# A minibinder along the strand edge of a streptococcal DUF5050 protein

A tyrosine near the target's N-terminus marked this site. It lay on a strand whose backbone was available for pairing, with a leucine and a phenylalanine nearby offering a nonpolar surface. The target was a DUF5050 domain-containing protein from Streptococcus, possibly just one domain of it, and the binder was a 67-residue miniprotein.

Target sequence: MNNQSENYLAVLNIKDRSFKKIKYVDKTSEIVTIIVNYADKDYIIFEEFDQVNRKSIYFIFNLREGDYKIIHSVLNVNPIHYTQIARQGNKLYMNMFYKSDIYRTYSFDLLSGNMKVIEKENSSHPIYFNGNVYFNR

Starting binder: GIRPIPDDELEDVLRDVFGDDDDELDADSFRAFLSDDDDVRIVLAYRDDDSDAPIRRLIPRLAELAR

Here is the predicted structure of the unmutated complex.
């Protein structure tokens, strides 16, 4: 008996017309919308959004190692929400839904896998400039 | 060179390729990004029974848009 769906991420390189197809297993049990929130040459951040149960699970996929893990999960998700992510070096700065209509800004350390809150107020649109992270309050 | 593909044009192509073939693609998530080395990469999430045919049809369409 299988309670999980299987999905694919496809990373297409348009210049050389190649692709890599990556299989993963859904962690939600309901109708799932997959949202690709961030991608670069090393990592993909994607979200499984369960609109029926108003729940989201965020994943990081490591393209080099070919594995993934959960980095954030949220209940009572606003059906219209956003996620904004910017990278500097070995850190991701992520503005993600926390609950109700509240967003928080997190830093995620790509080496250690640790995540911490760096702004608790309703913050949005982290901007990375000259080694600083700026927020729209 | 390669130009960025606007999100709405990318969405239209995805809908043409996957929707027109009666695929049960439940991919409403995709993201195009530019890499530091001039590679345009597009990440798609979709449900499919191991077929590569939609992706192989998609790549030339996207290359045309990026030209």
């Amino acid at each position: 008996m299988n309670n999980q769906s299987e999905n694919y991420l496809a990373v297409l390189n348009i210049k050389d017309r190649s692709f890599k197809k990556i299989k993963y297993v859904d962690k939600t049990s309901e109708i799932v919308t997959i949202i690709v929130n961030y991608a670069d040459k090393d990592y993909i951040i994607f979200e499984e959004f369960d609109q029926v149960n108003r729940k989201s699970i965020y994943f990081i996929f490591n393209l080099r190692e070919g594995d993934y893990k959960i980095i954030h999960s949220v209940l009572n998700v606003n059906p219209i929400h956003y996620t904004q992510i910017a990278r500097q070096g070995n850190k991701l700065y992520m503005n993600m839904f926390y609950k109700s209509d509240i967003y928080r800004t997190y830093s995620f350390d790509l080496l250690s896998g640790n995540m911490k809150v760096i702004e608790k107020e309703n913050s949005s649109h982290p901007i990375y400039f000259n080694g600083n992270v700026y927020f729209n309050r | 060179g390669i130009r960025p593909i606007p999100d709405d044009e990318l969405e239209d192509v995805l809908r043409d390729v996957f929707g027109d073939d009666d695929d049960e693609l439940d991919a409403d998530s995709f993201r195009a990004f530019l890499s530091d080395d001039d590679d345009v990469r597009i990440v798609l999430a979709y449900r499919d029974d191991d077929s590569d045919a939609p992706i192989r049809r998609l790549i030339p369409r996207l290359a045309e848009l990026a030209r």

Nothing here was measured: each complex was a computed structure, and its predicted interface decided the outcome.

In the starting model, the binder's second strand formed backbone hydrogen bonds with target Tyr8, Ala10, Leu12 and Ile14. Its first strand lay along target residues 34 to 40, and its third helix covered target Leu12 and Phe19. Each candidate introduced replacements into the best binder so far, called the reference, and was carried forward only if it surpassed it.

## The rim and the helix face

D37L/P60E gave a predicted loss against the starting design. Binder Asp37, in a loop, had only grazed target Lys15, and Pro60, in the third helix, had only grazed target Arg17. The candidate could not be placed reliably on the target. Leucine removed a negative charge near a lysine, but such faint contacts did little to explain the result.

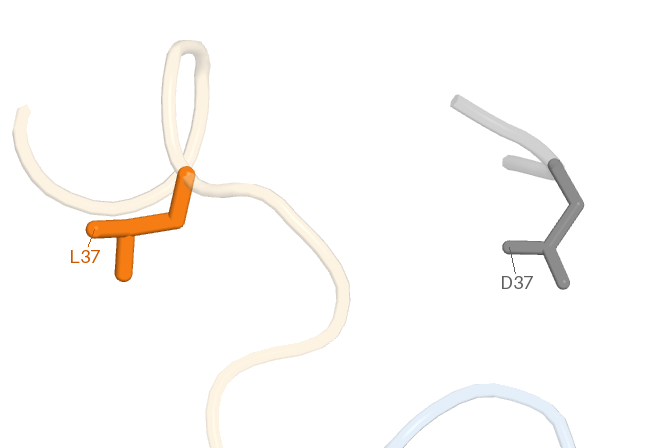
D37L overlaid on the reference pose, with no target residue near enough to draw; in the close-ups, old side chains are gray, new ones orange and target residues blue. Dashes in these pictures mark polar contacts in a single prediction; the text goes by what most predictions agree on, which may be fewer bonds.

F30L/R47F/S51A/P60W was inferior by the score. Binder Arg47, on the second strand, had hydrogen-bonded to target Asn7, which a phenylalanine side chain cannot do. Phe30, Ser51 and Pro60 had merely brushed target Val36, Lys21 and Arg17, respectively. Losing the hydrogen bond was a plausible cause, though four replacements and an uncertain pose left the question open.

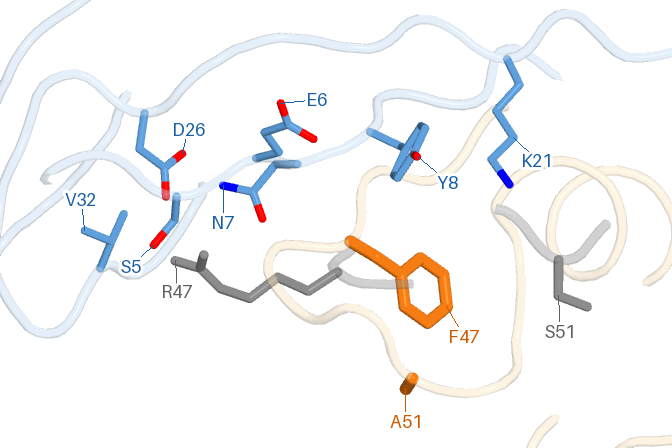
R47F and S51A overlaid on the reference pose, near target Ser5, Asn7, Tyr8, Lys21 and Asp26.

L44F/I55V brought a predicted loss, with no dependable model of the complex. Binder Leu44 had paired its backbone with target Ala10 and rested against target Leu12, while Ile55 reached from the helix to target Leu12 and Phe19. Enlarging one side chain and shortening the other may have spoiled their shared fit around Leu12.

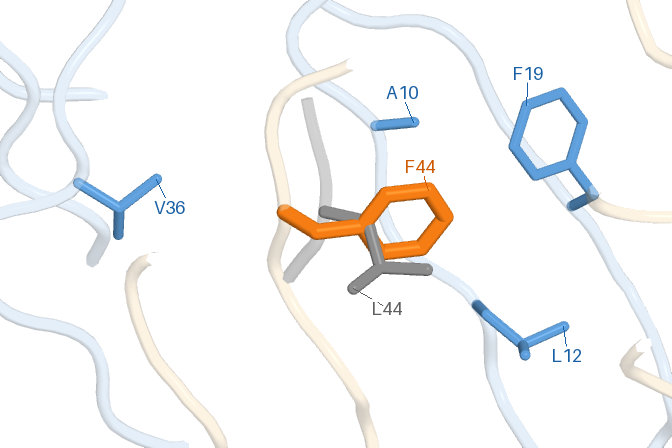
L44F beside target Ala10, Leu12, Phe19 and Val36.

I2E/F33L scored below the reference. Binder Ile2, in the N-terminal loop, had leaned on target Lys15, and Phe33, on the first strand, had covered target Ala39 and Asp40. Glutamate might in principle have attracted the lysine, but both replacements reduced the nonpolar surface on offer. No reliable pose emerged to show which mattered.

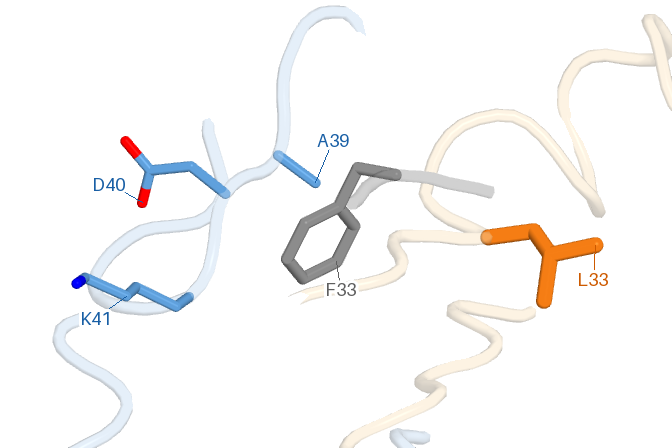
F33L beside target Ala39, Asp40 and Lys41.

A45L/I55M was inferior to the reference, and its placement was uncertain. Binder Ala45, on the pairing strand, had sat against target Ile34, where there may have been little room for leucine. Methionine also exchanged the branched shape of Ile55 for a longer, more flexible chain over target Leu12 and Phe19.

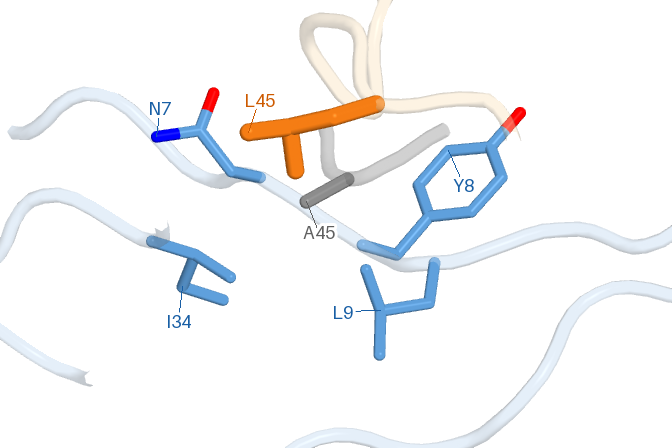
A45L among target Asn7, Tyr8, Leu9 and Ile34.

D28R/D52R produced a predicted loss. Binder Asp28, in a loop, had scarcely reached target Thr33, whereas Asp52, in the helix, had lain against target Phe19 and formed a salt bridge with target Lys21. Arginine at 52 would set like charges together, a reasonable explanation, although the candidate yielded no trustworthy pose to confirm it.

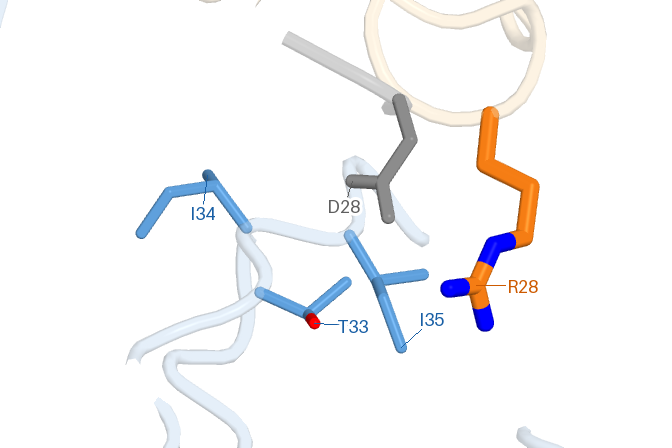
D28R overlaid on the reference pose, near target Thr33, Ile34 and Ile35.

## The two binder strands

F33Y/D48I gave a predicted gain and became the reference. Binder Phe33 had covered target Ala39 and Asp40, yet Tyr33 held no consistent contact in this model. At the end of the second strand, Asp48 had grazed target Tyr8, and Ile48 only grazed target Glu6 and Tyr8. Removing an acid near Glu6 may have helped, but the contacts did not account for the gain.

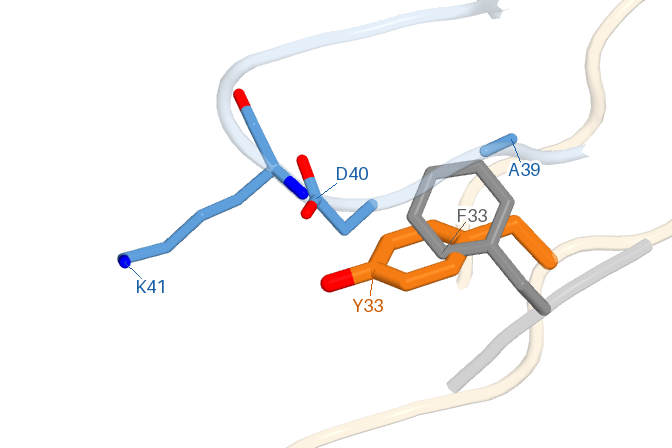
F33Y near target Ala39, Asp40 and Lys41.

R31F/D49R resulted in a large predicted loss. In the new reference, binder Arg31 on the first strand had only marginal contact with target Val36, as did the loop residue Asp49 with target Tyr8. The candidate had no credible placement, and those slight contacts could not explain so steep a fall.

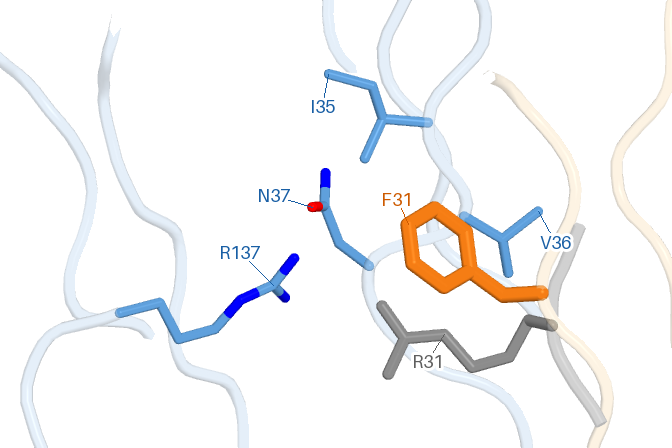
R31F overlaid on the reference pose, near target Ile35, Val36, Asn37 and Arg137.

V43I/L44W/L62M/A63D was far inferior by the score. On the pairing strand, binder Val43 had nestled against target Leu9, Val36 and Ile44, while Leu44 bonded to the backbone of target Ala10. In the helix, Leu62 had rested on target Ile14, and Ala63 had brushed target Ile14 and Arg17. Added bulk, especially tryptophan, may have obstructed strand pairing, but without a reliable pose no single replacement could be blamed.

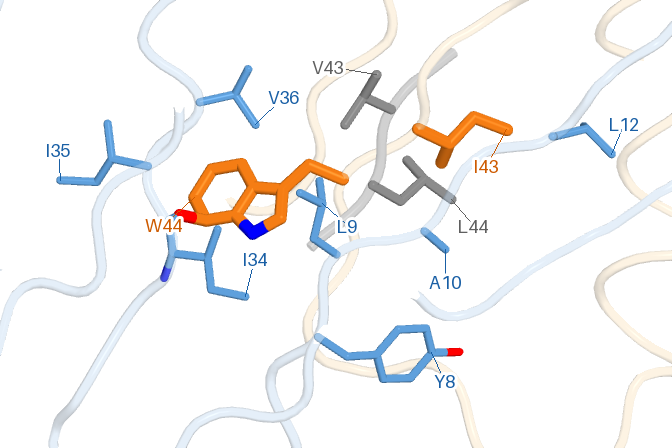
V43I and L44W among target Leu9, Ala10, Leu12, Ile34 and Val36.

R47A/L62Y led to a large predicted loss and an unresolved pose. In this reference, binder Arg47 lay against target Ser5 and Asn7, hydrogen-bonded to Ser5 and formed a salt bridge with target Asp26. Alanine had neither the reach nor the charge for that role. Tyrosine also put a larger, more polar group where binder Leu62 had met target Ile14.

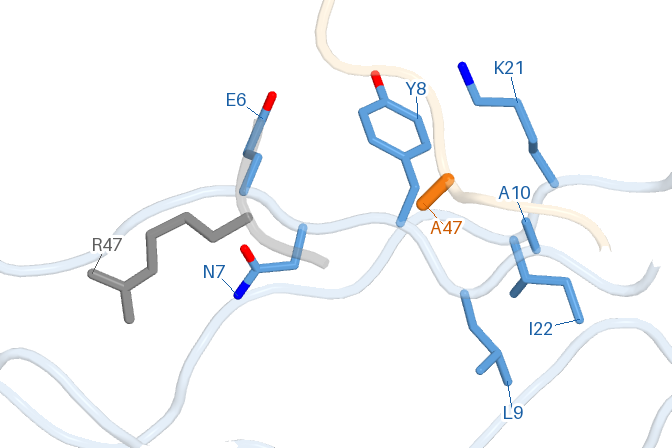
R47A overlaid on the reference pose, near target Glu6, Asn7, Tyr8 and Leu9.

I5F/R47V likewise fell far below the reference, without a convincing placement. Binder Ile5, in the N-terminal loop, had made no lasting target contact, so suspicion fell mainly on Arg47. Valine suits a strand but could not reproduce the polar bonds to target Ser5 and Asp26. An effect of Phe5 on the binder's own fold remained possible.

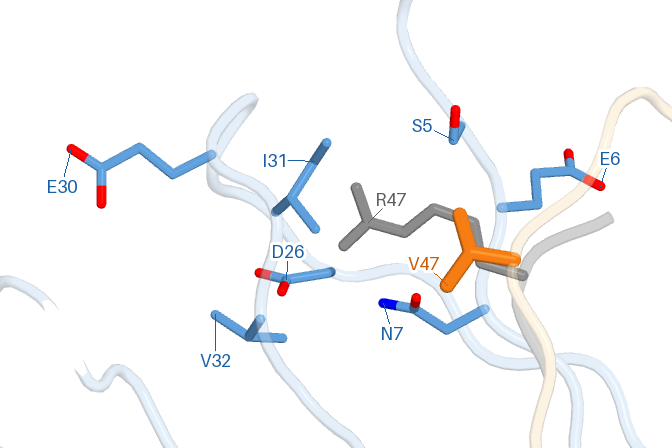
R47V near target Ser5, Glu6, Asn7 and Asp26.

## The Phe19 patch and the ends of the paired strand

A45M/I59V gave a predicted loss. Binder Ala45 had lightly touched target Tyr8, Leu9, Tyr24 and Ile34, and methionine grazed only Tyr8 and Leu9. In the helix, Val59 retained the contacts of Ile59 with target Leu12 and Arg17 but no longer reached Phe19. Thinner coverage of that ring may have outweighed a new contact between binder Ala66 and target Ile14.

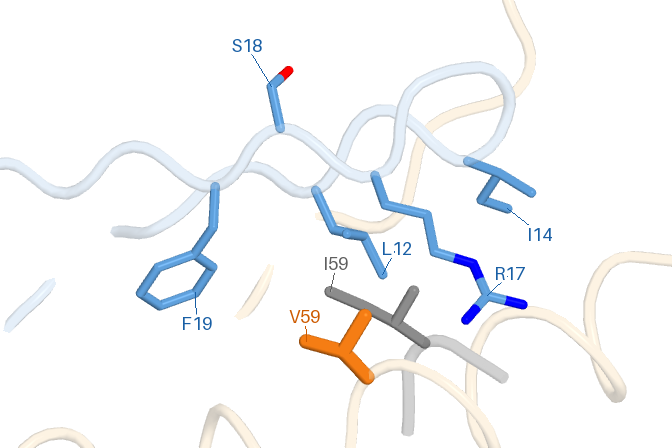
I59V facing target Leu12, Ile14, Arg17 and Phe19.

With R31P/D52T, the predicted loss was large and the pose indeterminate. Binder Arg31 had barely reached target Val36, but proline lacks a backbone NH and could have distorted the first strand. Threonine also removed the charge with which binder Asp52, lying against target Phe19, had engaged target Lys21. Either could have contributed.

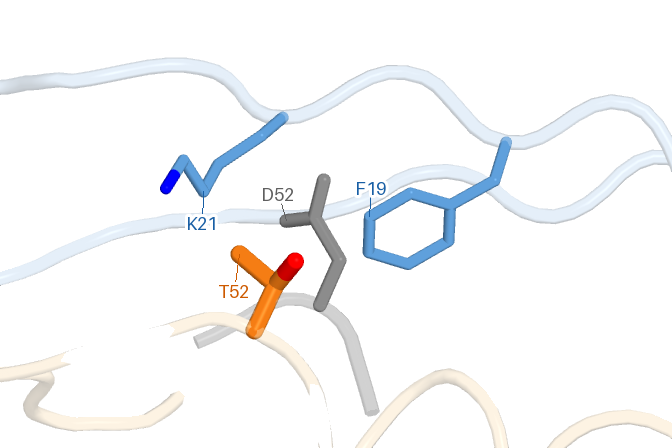
D52T beside target Phe19 and Lys21.

R47F/I55V proved far inferior by the score. Phenylalanine could not supply binder Arg47's polar bonds to target Ser5 and Asp26, and valine shortened Ile55, which here touched target Ala10, Phe19 and Lys21. As in the earlier candidates containing either replacement, no reliable complex was obtained, so their effects stayed entangled.

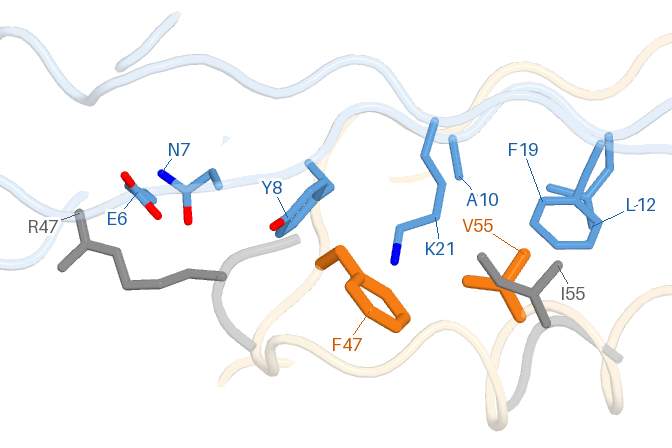
R47F and I55V overlaid on the reference pose, near target Asn7, Tyr8, Ala10, Phe19 and Lys21.

R31F/V40L/I48G/D49R gave a predicted gain and became the reference, in a shifted pose. Where binder Arg31 had grazed target Val36, Phe31 spread across target Val36, Asn37, Tyr38 and Ala39. Val40 had only brushed target Leu12 and Asn13, but Leu40 lay against target Ile14 and bonded to its backbone. Gly48 added a backbone bond to target Glu6 that Ile48 had lacked, while Arg49, like the aspartate before it, remained peripheral. Elsewhere, binder Asp36, Arg41 and Val43 gained contact with target Lys41, Asn13 and Ala39, respectively, and binder Ile55 left target Lys21.

Because R31F/D49R alone had fared so poorly on the same reference, the difference lay in adding V40L/I48G. Together these seemed to secure both ends of the paired strand, with glycine perhaps allowing a backbone shape that isoleucine resisted.

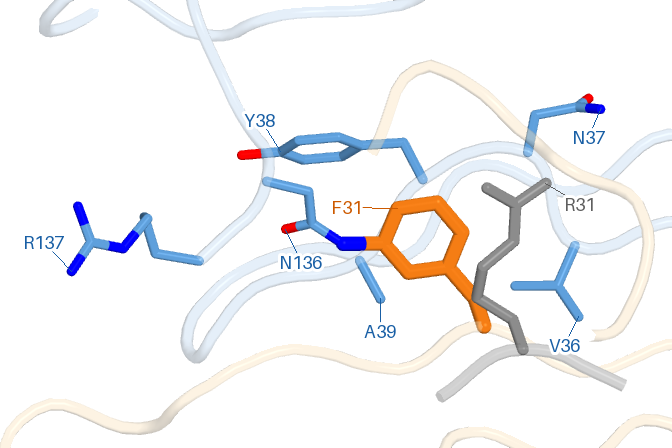
R31F alongside target Val36, Asn37, Tyr38 and Ala39.

## Around target Tyr8 and Val36

D39L/Y46K caused a large predicted loss. At the start of the pairing strand, binder Leu39 still touched target Lys15 but lacked the salt bridge Asp39 had made. Binder Tyr46 had both packed against target Tyr8 and paired with its backbone, whereas Lys46 only skimmed target Ser5, Glu6 and Asn7. The pose moved: binder Val43 now bonded to target Ala10, Ile42 met target Val36 and Ile44, and Phe31 lost target Asn37, Tyr38 and Ala39. This suggested that the strand had slipped out of register once both anchors were altered.

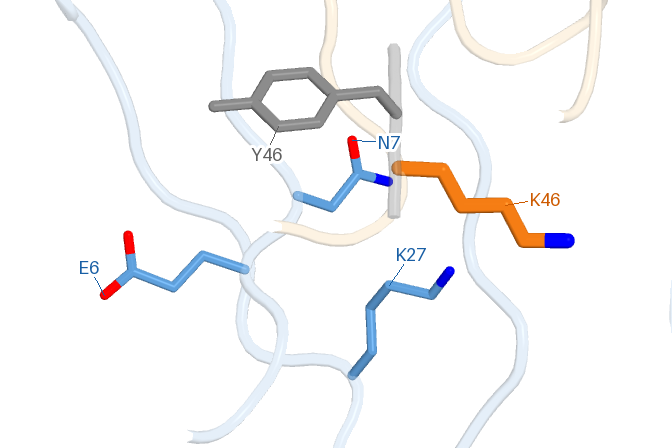
Y46K near target Glu6, Asn7 and Lys27, with the earlier binder overlaid on the candidate's pose.

D28L/F31R was superior by the score and took over as the reference. Binder Leu28 made no steady contact, giving up Asp28's salt bridge with target Lys27 and its packing on target Ile34. The restored Arg31 lay along target Val36, Asn37 and Tyr38, much as phenylalanine had, and also hydrogen-bonded to the backbone of Val36 and Asn37. Binder Asp36 gained a salt bridge with target Lys41, and Ser51 took over from Asp50 in engaging target Tyr8 and Lys21. Arginine's combination of packing and hydrogen bonding was a plausible source of the gain, though it was not isolated.

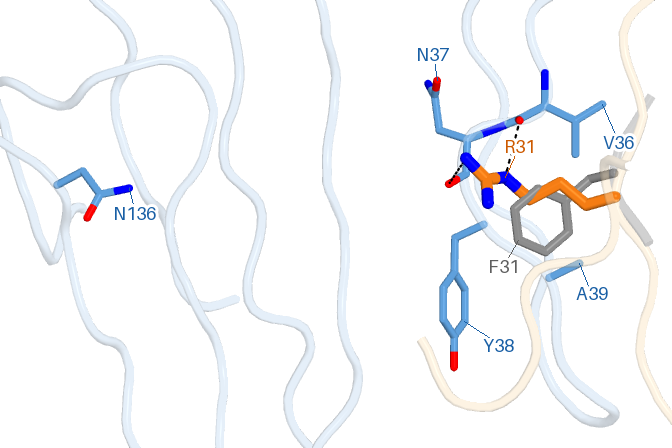
F31R alongside target Val36, Asn37, Tyr38 and Ala39.

R47Y/L58R registered a predicted loss. Binder Arg47 now rested only on target Ser5, and tyrosine extended that contact to target Glu6 and Asn7. In the helix, Leu58 had grazed target Leu12, while Arg58 made no consistent contact. Binder Ser51 also lost its hold on target Tyr8 and Lys21. Broader contact at 47 evidently did not offset the other changes, which may have included unsettling the helix with a charge near its nonpolar face.

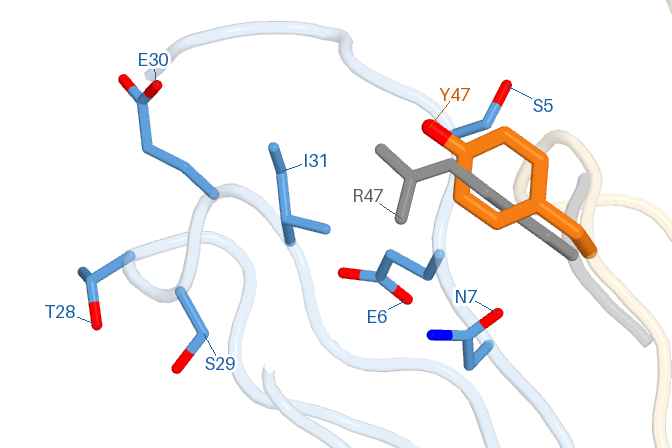
R47Y near target Ser5, Glu6, Asn7 and Glu30.

G1S/A45Q was inferior to the reference. Neither glycine nor serine at the binder's N-terminus engaged the target. Gln45 kept alanine's contact with target Ile34 and added a hydrogen bond to target Asn7, but the pose shifted. Binder Leu34 gained target Ala39, and Asp39 bonded to target Asn13 and the backbone of Lys15. Meanwhile, binder Ser29 and Arg31 lost their bonds to the backbone of target Val36, and Ser29 left target Ile35. The longer side chain may have pushed the first strand out of place.

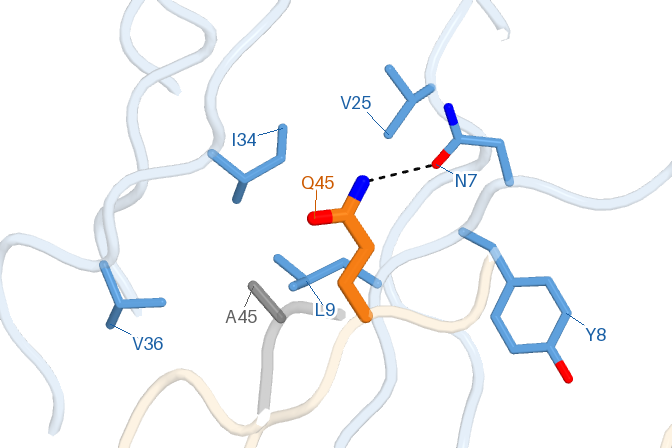
A45Q among target Asn7, Tyr8, Leu9, Ile34 and Val36.

## What the site favored

The best design was the reference established by D28L/F31R. It differed from the start by D28L/F33Y/V40L/D48G/D49R and was far superior by the score, with a confidently predicted interface.

Final binder: GIRPIPDDELEDVLRDVFGDDDDELDALSFRAYLSDDDDLRIVLAYRGRDSDAPIRRLIPRLAELAR

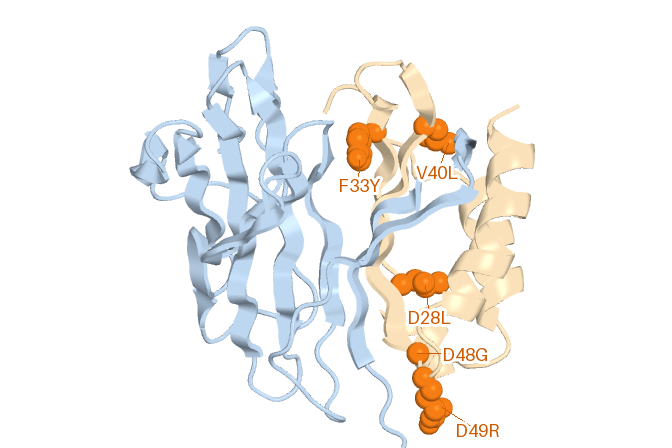
The whole final complex, with the target pale blue, the binder pale orange and side chains that differ from the start shown as orange spheres.

The predictions favored an extended strand pairing, with binder Leu40, Ile42, Leu44, Tyr46 and Gly48 bonded to the backbone of target Ile14, Leu12, Ala10, Tyr8 and Glu6, respectively. The preferred side chains were moderately sized and aliphatic at 40 and 42 to 44, small at 45, aromatic at 46 and absent at 48. Above that strand, binder Ile55 and Ile59 covered target Leu12 and Phe19, and Leu62 covered target Ile14.

Around this nonpolar centre, the models favored binder acids at 36, 39 and 52, facing target Lys41, Lys15 and Lys21. On the first strand, binder Ser29 and Arg31 donated hydrogen bonds to the target backbone around Val36, and Tyr33 ultimately settled against target Ala39, Asp40, Lys41 and Leu63. Arginine remained the preferred residue at binder position 47, although its target partners varied with the pose.

The predictions argued against enlarging binder positions 44 and 45, shortening the helix isoleucines, removing Asp39 or Asp52, and replacing Tyr46 or Arg47. Each of these lessons came from combined replacements, so they applied more firmly to the overall pattern than to any one residue: a well-registered strand, snug nonpolar packing and complementary charges at the rim.